# Antibody Fv variants against an SRPBCC family protein

The target was an SRPBCC family protein from Actinomycetota: MVTIQVSTVVPAAPSVVWEDLRRIDRHVEWMSDAESIRFLTDDTEGAGTRFECVTRLGPLRLIDRMEVTDWRDRVAMGIRHHGVVSGDGQFRLTPFTTPAGEAHTRFEWNETLRFPWWMGGAIGAVVARGVLSAVWARNLHRFVARF

Starting Fv, with heavy (HC) and light (LC) chains each numbered sequentially: VH: EVQLVESGGGLVQPGGSLRLSCAASGFTISNFGLNWVRQAPGKGLEWVGEIMEFFGVTTTHYAESVKGRFTISRDDSKNSLYLQMNSLKTEDTAVYYCARFIPAGVLYWRPSEYEEPWGQGTTVTVSS VL: DIVMTQTPLSLSVTPGQPASISCKSSQSLVYENGIIGLNWVLQKPGQSPQRLIYEASNRASGVPDRFSGSGSGTDFTLKISRVEAEDVGVYYCMQSEEGYTFGQGTKLEIK

Here is the predicted structure of the unmutated complex.
């Protein structure tokens, strides 16, 4: 089991950040490791929404089936991974005000993942934590640029 | 046209060492999980181990029966897989196959990449 | 360690009759997305092994329709609807969830 945590500051209020984040189909625009997203439910927002993501992981492509497990408007989105790589993730938005009085958001992306044995076992998990932390930090940089 | 061809089997004494080779053709070995499987005379199949690359790091896994004695390696420039067997025991006597296994949930672009070829096997006899 | 148990270990079947082989695992082979890490492998006399069924129920390329796989969790079955002479050999189940582990094998013979 591997825990990955990355965060950034978005120069926008949580309400503005949420309006982009809630559009799950747009996540491919800033997540460089997500090639496509296809909804499996009629709903595309809210808890119980299920979708399939084709995820690029080095030379491999994986189908990651996901379920929204937590949906708190302007606060948090929780996602469960159902697949060869399993686990739970969360996007969390925390408001704050700059000294200049501007509304900002601390955006946190946390994941706890279980990798299959053929992805290197314990050694592979340590390497994956390092690599995925870097990729997802870059994804967050791209996310900020949308505002 | 994907093929695997084993070589290097022979007779060796208990406590000895032997190195098996597996030459691949029709595909690039670095993109796949490669495995050694053995079959003792009159017995069933037994997985020996796998070599795989993930995030630029090559990793290996072994069955408990061979852990610490056998080492799997590969040479990408020769498109070849190796099994170094040390501290050999009579129960290591078997036909050794190399094989390409496709992990569940992985997508490849071409149908030929989903094939799971096995070699013809090479015989190792450990006897005094 | 996952233990794979096959029954029967030997099977003699009249041509044209059905055959069934059971495989039980010591733990579930189902991933959360429904993918099943259970395979069937056939070794014909004098030949290298070859894959027959993957993910419990999918036939590999070139495998006749008379072969079918089923099961989930810990209990799996390979069925041959009508056994033919070319089906002789040893059938192994193989788990792929945690390393690879083969069952003991089931030798299928005609008669």
């Amino acid at each position: 089991m591997v825990t990955i945590q990355v965060s950034t500051v978005v120069p926008a209020a949580p309400s503005v950040v949420w309006e982009d984040l809630r559009r799950i189909d747009r996540h491919v625009e800033w997540m460089s490791d997500a090639e496509s997203i296809r909804f499996l439910t009629d709903d595309t927002e809210g808890a119980g929404t299920r979708f399939e993501c084709v995820t690029r992981l080095g030379p491999l492509r994986l189908i990651d089936r996901m379920e929204v497990t937590d949906w708190r408007d302007r606060v948090a989105m929780g996602i469960r991974h159902h697949g060869v790589v399993s686990g739970d993730g969360q996007f969390r938005l925390t408001p704050f005000t700059t000294p200049a009085g501007e509304a900002h958001t601390r955006f946190e992306w946390n994941e706890t993942l279980r990798f299959p044995w053929w992805m290197g076992g314990a050694i592979g998990a340590v390497v994956a934590r390092g690599v995925l932390s870097a990729v997802w930090a870059r994804n967050l940089h791209r996310f900020v640029a949308r505002f | 046209e994907v093929q695997l061809v084993e070589s290097g089997g022979g007779l060796v004494q208990p406590g000895g060492s032997l190195r098996l080779s597996c030459a691949a053709s029709g595909f690039t070995i670095s993109n796949f999980g490669l495995n050694w499987v053995r079959q003792a005379p009159g017995k069933g199949l037994e997985w020996v181990g796998e070599i795989m690359e993930f995030f630029g790091v090559t990793t290996t896994h072994y069955a408990e029966s061979v852990k610490g004695r056998f080492t799997i390696s590969r040479d990408d420039s020769k498109n070849s897989l190796y099994l170094q067997m040390n501290s050999l025991k009579t129960e290591d006597t078997a036909v050794y196959y190399c094989a390409r296994f496709i992990p569940a949930g992985v997508l490849y672009w071409r149908p030929s990449e989903y094939e799971e070829p096995w070699g013809q096997g090479t015989t190792v006899t450990v006897s005094s | 360690d996952i233990v794979m148990t096959q029954t029967p270990l030997s099977l003699s079947v009249t041509p044209g009759q059905p055959a069934s082989i059971s495989c039980k695992s010591s733990q579930s082979l189902v991933y959360e997305n429904g993918i099943i890490g259970l395979n069937w492998v056939l070794q014909k006399p004098g030949q290298s092994p070859q894959r027959l069924i993957y993910e419990a129920s999918n036939r590999a390329s070139g495998v006749p329709d008379r072969f079918s796989g089923s099961g989930s969790g810990t209990d799996f079955t390979l069925k041959i609807s009508r056994v033919e002479a070319e089906d002789v050999g040893v059938y192994y189940c193989m788990q792929s969830e945690e390393g690879y582990t083969f069952g003991q094998g089931t030798k299928l013979e005609i008669k």

All structures and binding outcomes here were predicted by computation, and none was measured.

## 1. HC W to D at position 109

The first candidate replaced HC W109, a CDR-H3 residue that lay against target R61. The predicted binding outlook was positive, and the mutation was kept. D109 formed a salt bridge with R61, suggesting that this arginine was better served by an opposite charge than by an aromatic face.

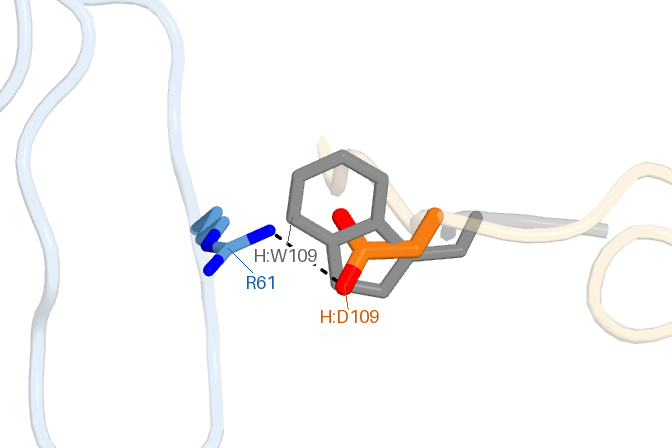
HC W to D at position 109 beside target R61, with the old side chain gray, the new one orange and target residues blue. The close-ups each come from a single predicted structure, whose polar contacts are dashed; only those that persist from model to model count as bonds in the text.

## 2. LC E to D at position 98

LC E98 in CDR-L3 only grazed target W117. Carrying aspartate here, the binder was expected to attach about as firmly, and E98 stayed. D98 was just as marginal a neighbor of W117, so shortening the acidic side chain probably had little to disturb.

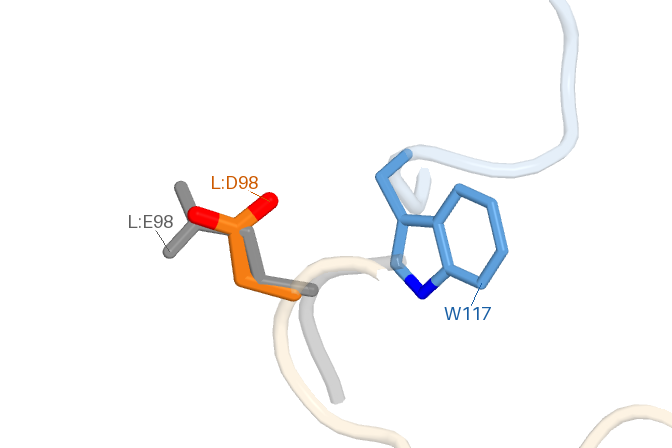
LC E to D at position 98, with target W117.

## 3. LC N to W at position 33

LC N33 in CDR-L1 made a backbone hydrogen bond to target R65 and touched H82 and G83. With tryptophan in its place, binding was predicted to be better, and the mutation was carried forward.

W33 spread across target L40, R50, R65, M66, E67 and H82. Its broad ring likely suited this mixed surface, since an indole can lie against leucine, histidine and arginine alike. Contacts shifted elsewhere too, including a new backbone hydrogen bond between HC G105 and target I63 that may have contributed.

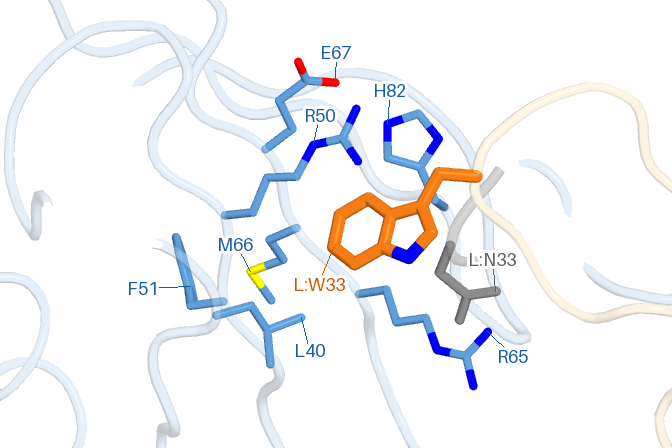
LC N to W at position 33, with the old binder overlaid on the new pose and target L40, R50, R65, M66, E67 and H82.

## 4. LC E to Y at position 97

LC E97 in CDR-L3 had only a glancing contact with target W117. Compared with the best design so far, the tyrosine candidate showed a loss of predicted affinity and was dropped.

Y97 gained a backbone hydrogen bond to W117. However, the bond between HC G105 and target I63 disappeared, as did a salt bridge between LC E55 and target R65 and the contact of LC I35 with target G83. This wider shift may have outweighed the gains.

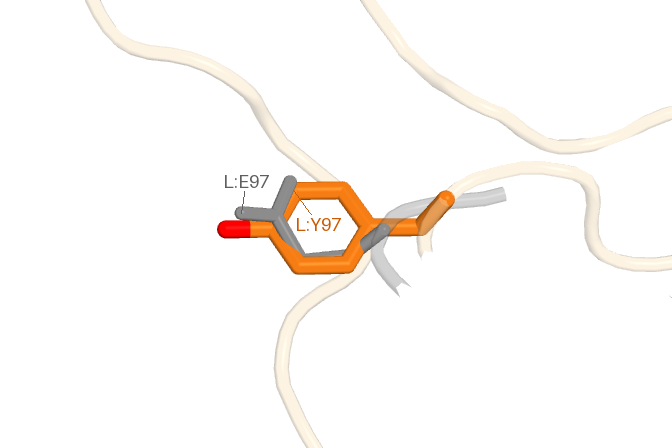
LC E to Y at position 97, with no target residue near enough to be drawn.

## 5. HC L to I at position 107

HC L107 in CDR-H3 rested on target strand residues V54, R61 and I63, its backbone hydrogen bonded to that of R61. Modelled in the complex, the isoleucine variant seemed no different as a binder, so L107 remained. I107 preserved all these interactions, suggesting that either aliphatic shape fitted.

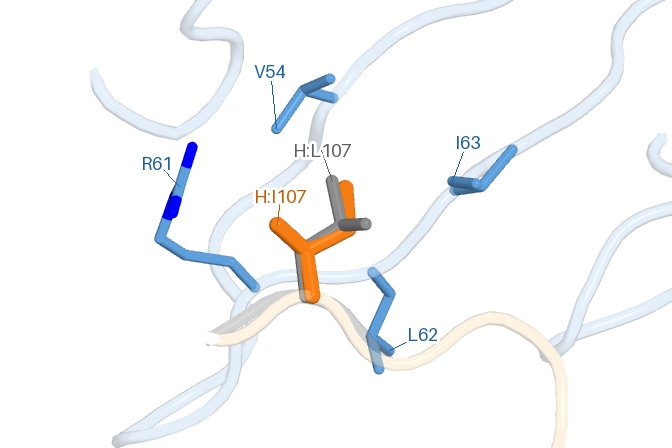
HC L to I at position 107, with target V54, R61, L62 and I63.

## 6. LC I to V at position 35

LC I35 in CDR-L1 sat against target loop residues G83 and V84. The computed binding outlook for valine was neutral, and it was not adopted. The shorter V35 merely brushed that loop, and the salt bridge from LC E55 to target R65 was lost. Neither interaction appeared to count for much.

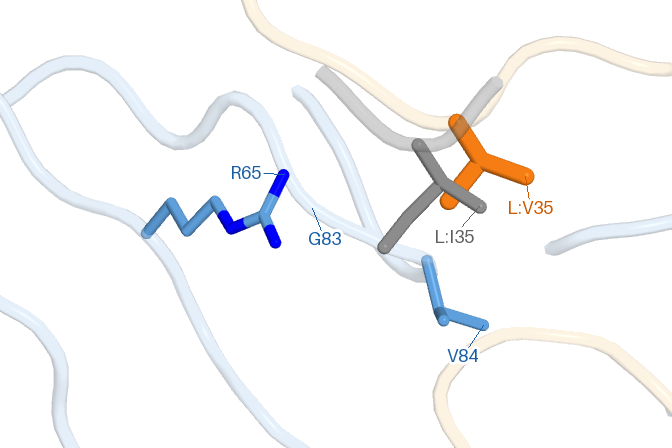
LC I to V at position 35, with target R65, G83 and V84.

## 7. LC Y to D at position 100

LC Y100 in CDR-L3 pressed against target W117. Carrying aspartate, the binder was predicted to attach far less firmly, and the candidate was discarded.

D100 had no lasting target contact, and the other losses included a hydrogen bond from HC H61 to the W117 backbone. A small charged group was probably a poor substitute for an aromatic wall beside this tryptophan.

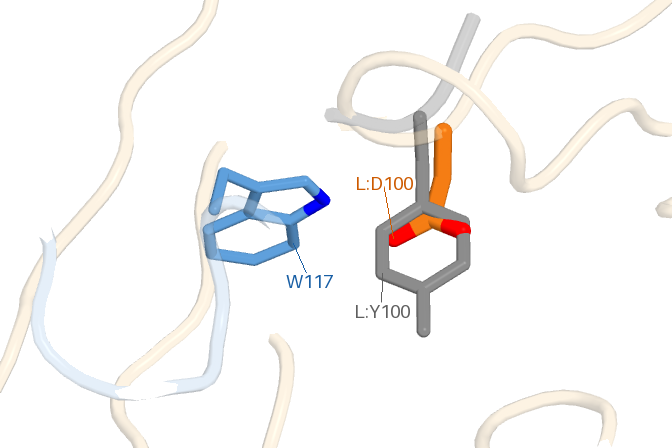
LC Y to D at position 100, with target W117.

## 8. HC F to M at position 54

HC F54 in CDR-H2 contacted target L57, L60 and M119. With methionine there, binding was expected to be comparable, and F54 was retained. M54 reached L60 and M119 but not L57, while HC N31 picked up target P59. A flexible hydrophobic side chain apparently covered this patch adequately.

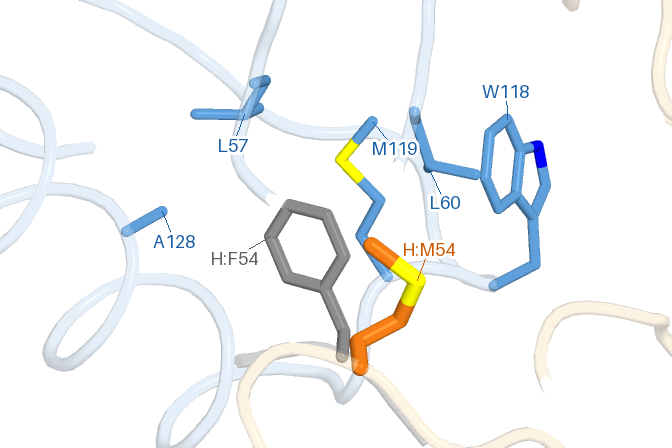
HC F to M at position 54, with target L57, L60, W118, M119 and A128.

## 9. LC G to H at position 34

LC G34 in CDR-L1 made a backbone hydrogen bond to target R65. Relative to the best design so far, histidine brought essentially no change in predicted affinity and was not kept. H34 leaned on target H82 instead, and LC E55 lost its salt bridge to R65. These changes may have been minor or may have cancelled out.

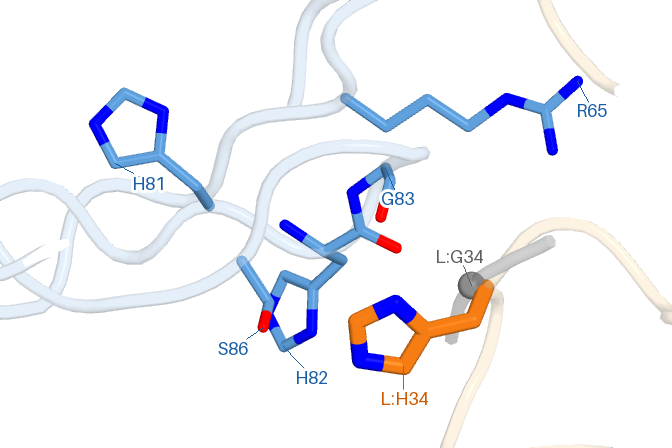
LC G to H at position 34, with target R65, H81, H82, G83 and S86.

## 10. HC V to G at position 57

HC V57 in CDR-H2 touched target helix residues I123 and V127. The modelled glycine variant seemed to bind about as well, and V57 stayed. G57 held no consistent contact with the target, which implied that the valine side chain contributed little.

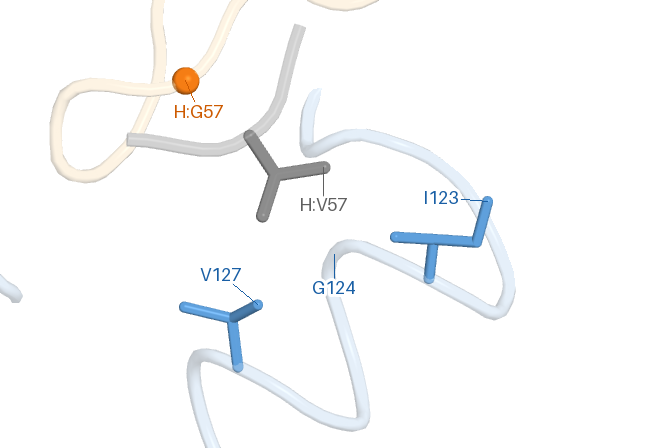
HC V to G at position 57, with target I123, G124 and V127.

## 11. HC F to T at position 55

HC F55 in CDR-H2 lay against target L57 and G58 and helix residues V127, A128 and V131. The predicted binding outlook for threonine was neutral, and F55 was left in place. T55 only skimmed target G58, P59 and V127. The contacts did not explain why losing so much packing was tolerated.

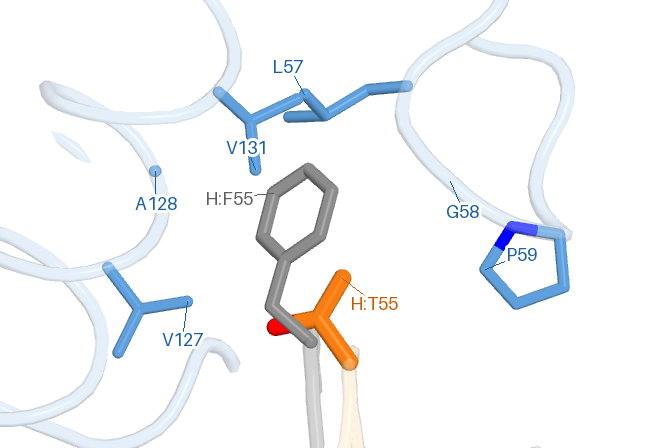
HC F to T at position 55, with target L57, G58, P59, V127, A128 and V131.

## 12. HC V to F at position 57

This candidate enlarged HC V57, the neighbor of target I123 and V127. Carrying phenylalanine, the binder was expected to hold with similar firmness, and the mutation was set aside. F57 contacted V127 alone. With glycine, valine and phenylalanine ranking alike, the position seemed indifferent to size.

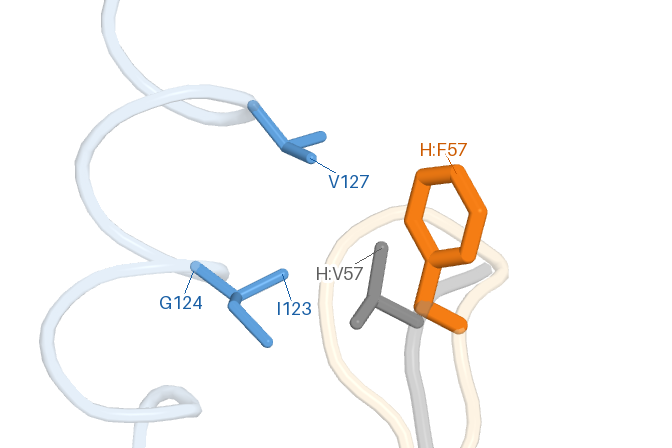
HC V to F at position 57, with target I123, G124 and V127.

## 13. HC G to W at position 105

HC G105 in CDR-H3 met target I63 through a hydrogen bond between their backbones. With tryptophan here, binding was predicted to be better, and this candidate became the best design so far.

W105 kept the bond and added packing against target I63, R65 and G83. LC E32 gained a backbone hydrogen bond to target H82, while LC I35 left target G83 and the LC E55 salt bridge was lost. The ring likely buried surface that glycine could not reach without disturbing the backbone pairing.

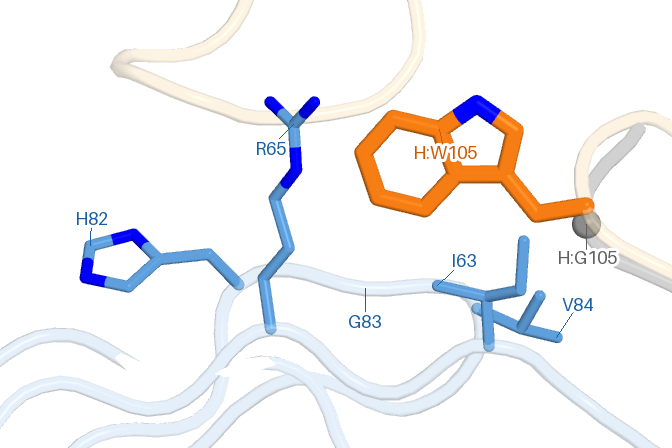
HC G to W at position 105, with target I63, R65, H82, G83 and V84.

## 14. LC W to I at position 33

LC W33 now covered target L40, R50, R65, M66 and H82. Against the best design so far, the isoleucine candidate showed a large loss of predicted affinity and was rejected. I33 kept only a faint contact with H82, and LC E32 lost its hydrogen bond to that residue. Hydrophobicity alone apparently could not replace the reach and flat face of the indole.

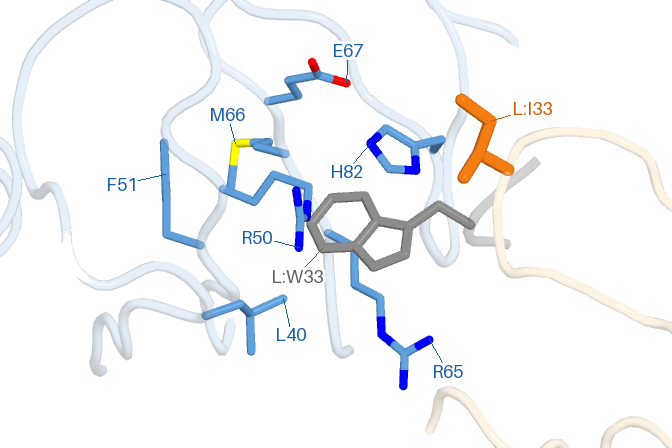
LC W to I at position 33, with target L40, R50, R65, M66 and H82.

## 15. HC V to E at position 106

HC V106 in CDR-H3 nestled against target L62 and W118. Modelled with the target, the glutamate variant seemed a much weaker binder, so V106 was retained.

E106 contacted target I63 and V84 instead. HC W105 lost both its backbone bond and its packing with I63, and HC F54 lost target L57. The charge was probably unwelcome in this hydrophobic spot and unsettled the loop around it.

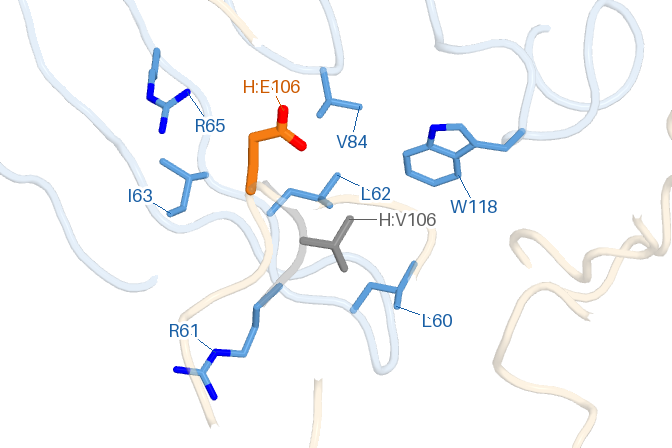
HC V to E at position 106, with target L60, L62, I63, V84 and W118.

## 16. LC W to D at position 33

This candidate put aspartate where LC W33 met target L40, R50, R65, M66 and H82. The computed binding outlook was strongly negative, and W33 stayed. D33 scarcely reached H82 and formed no salt bridge with either arginine, and the LC E32 hydrogen bond was again lost. Together with asparagine and isoleucine, this suggested that the patch rewarded broad aromatic coverage.

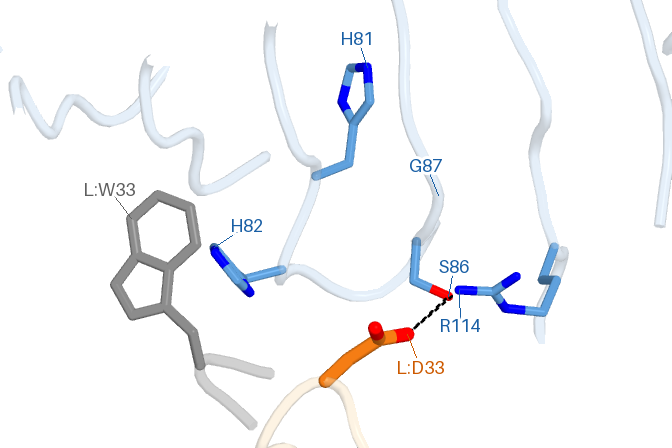
LC W to D at position 33, with the old binder overlaid on the new pose and target H81, H82, S86, G87 and R114.

## Final design

The best design overall combined HC W to D at position 109, LC N to W at position 33 and HC G to W at position 105. It was predicted to bind far better than the start, and its interface was modelled with confidence.

Final sequence: VH: EVQLVESGGGLVQPGGSLRLSCAASGFTISNFGLNWVRQAPGKGLEWVGEIMEFFGVTTTHYAESVKGRFTISRDDSKNSLYLQMNSLKTEDTAVYYCARFIPAWVLYDRPSEYEEPWGQGTTVTVSS VL: DIVMTQTPLSLSVTPGQPASISCKSSQSLVYEWGIIGLNWVLQKPGQSPQRLIYEASNRASGVPDRFSGSGSGTDFTLKISRVEAEDVGVYYCMQSEEGYTFGQGTKLEIK

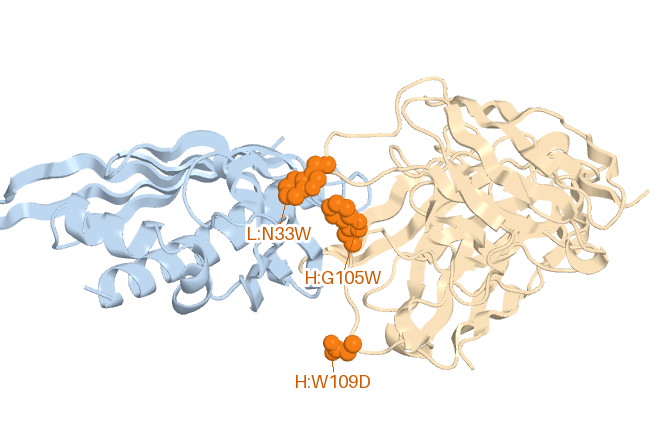
The whole final complex, with the target pale blue, the binder pale orange and side chains that differ from the start as orange spheres.

## What the predictions favored

The predictions favored a CDR-H3 whose backbone paired with the target strand at R61 and I63. Its preferred side chains were a large aromatic at HC 105, a small hydrophobe at HC 106, leucine or isoleucine at HC 107, and an acid at HC 109 facing R61. They also favored tryptophan at LC 33, over the target patch around R50, R65 and H82, and tyrosine at LC 100, against target W117.

HC 54, 55 and 57 and LC 34, 35 and 98 tolerated the individual mutations tried but gained nothing from them. The changes to avoid, on predicted binding, were acids at HC 106 or LC 100, smaller side chains at LC 33 and, less severely, tyrosine at LC 97.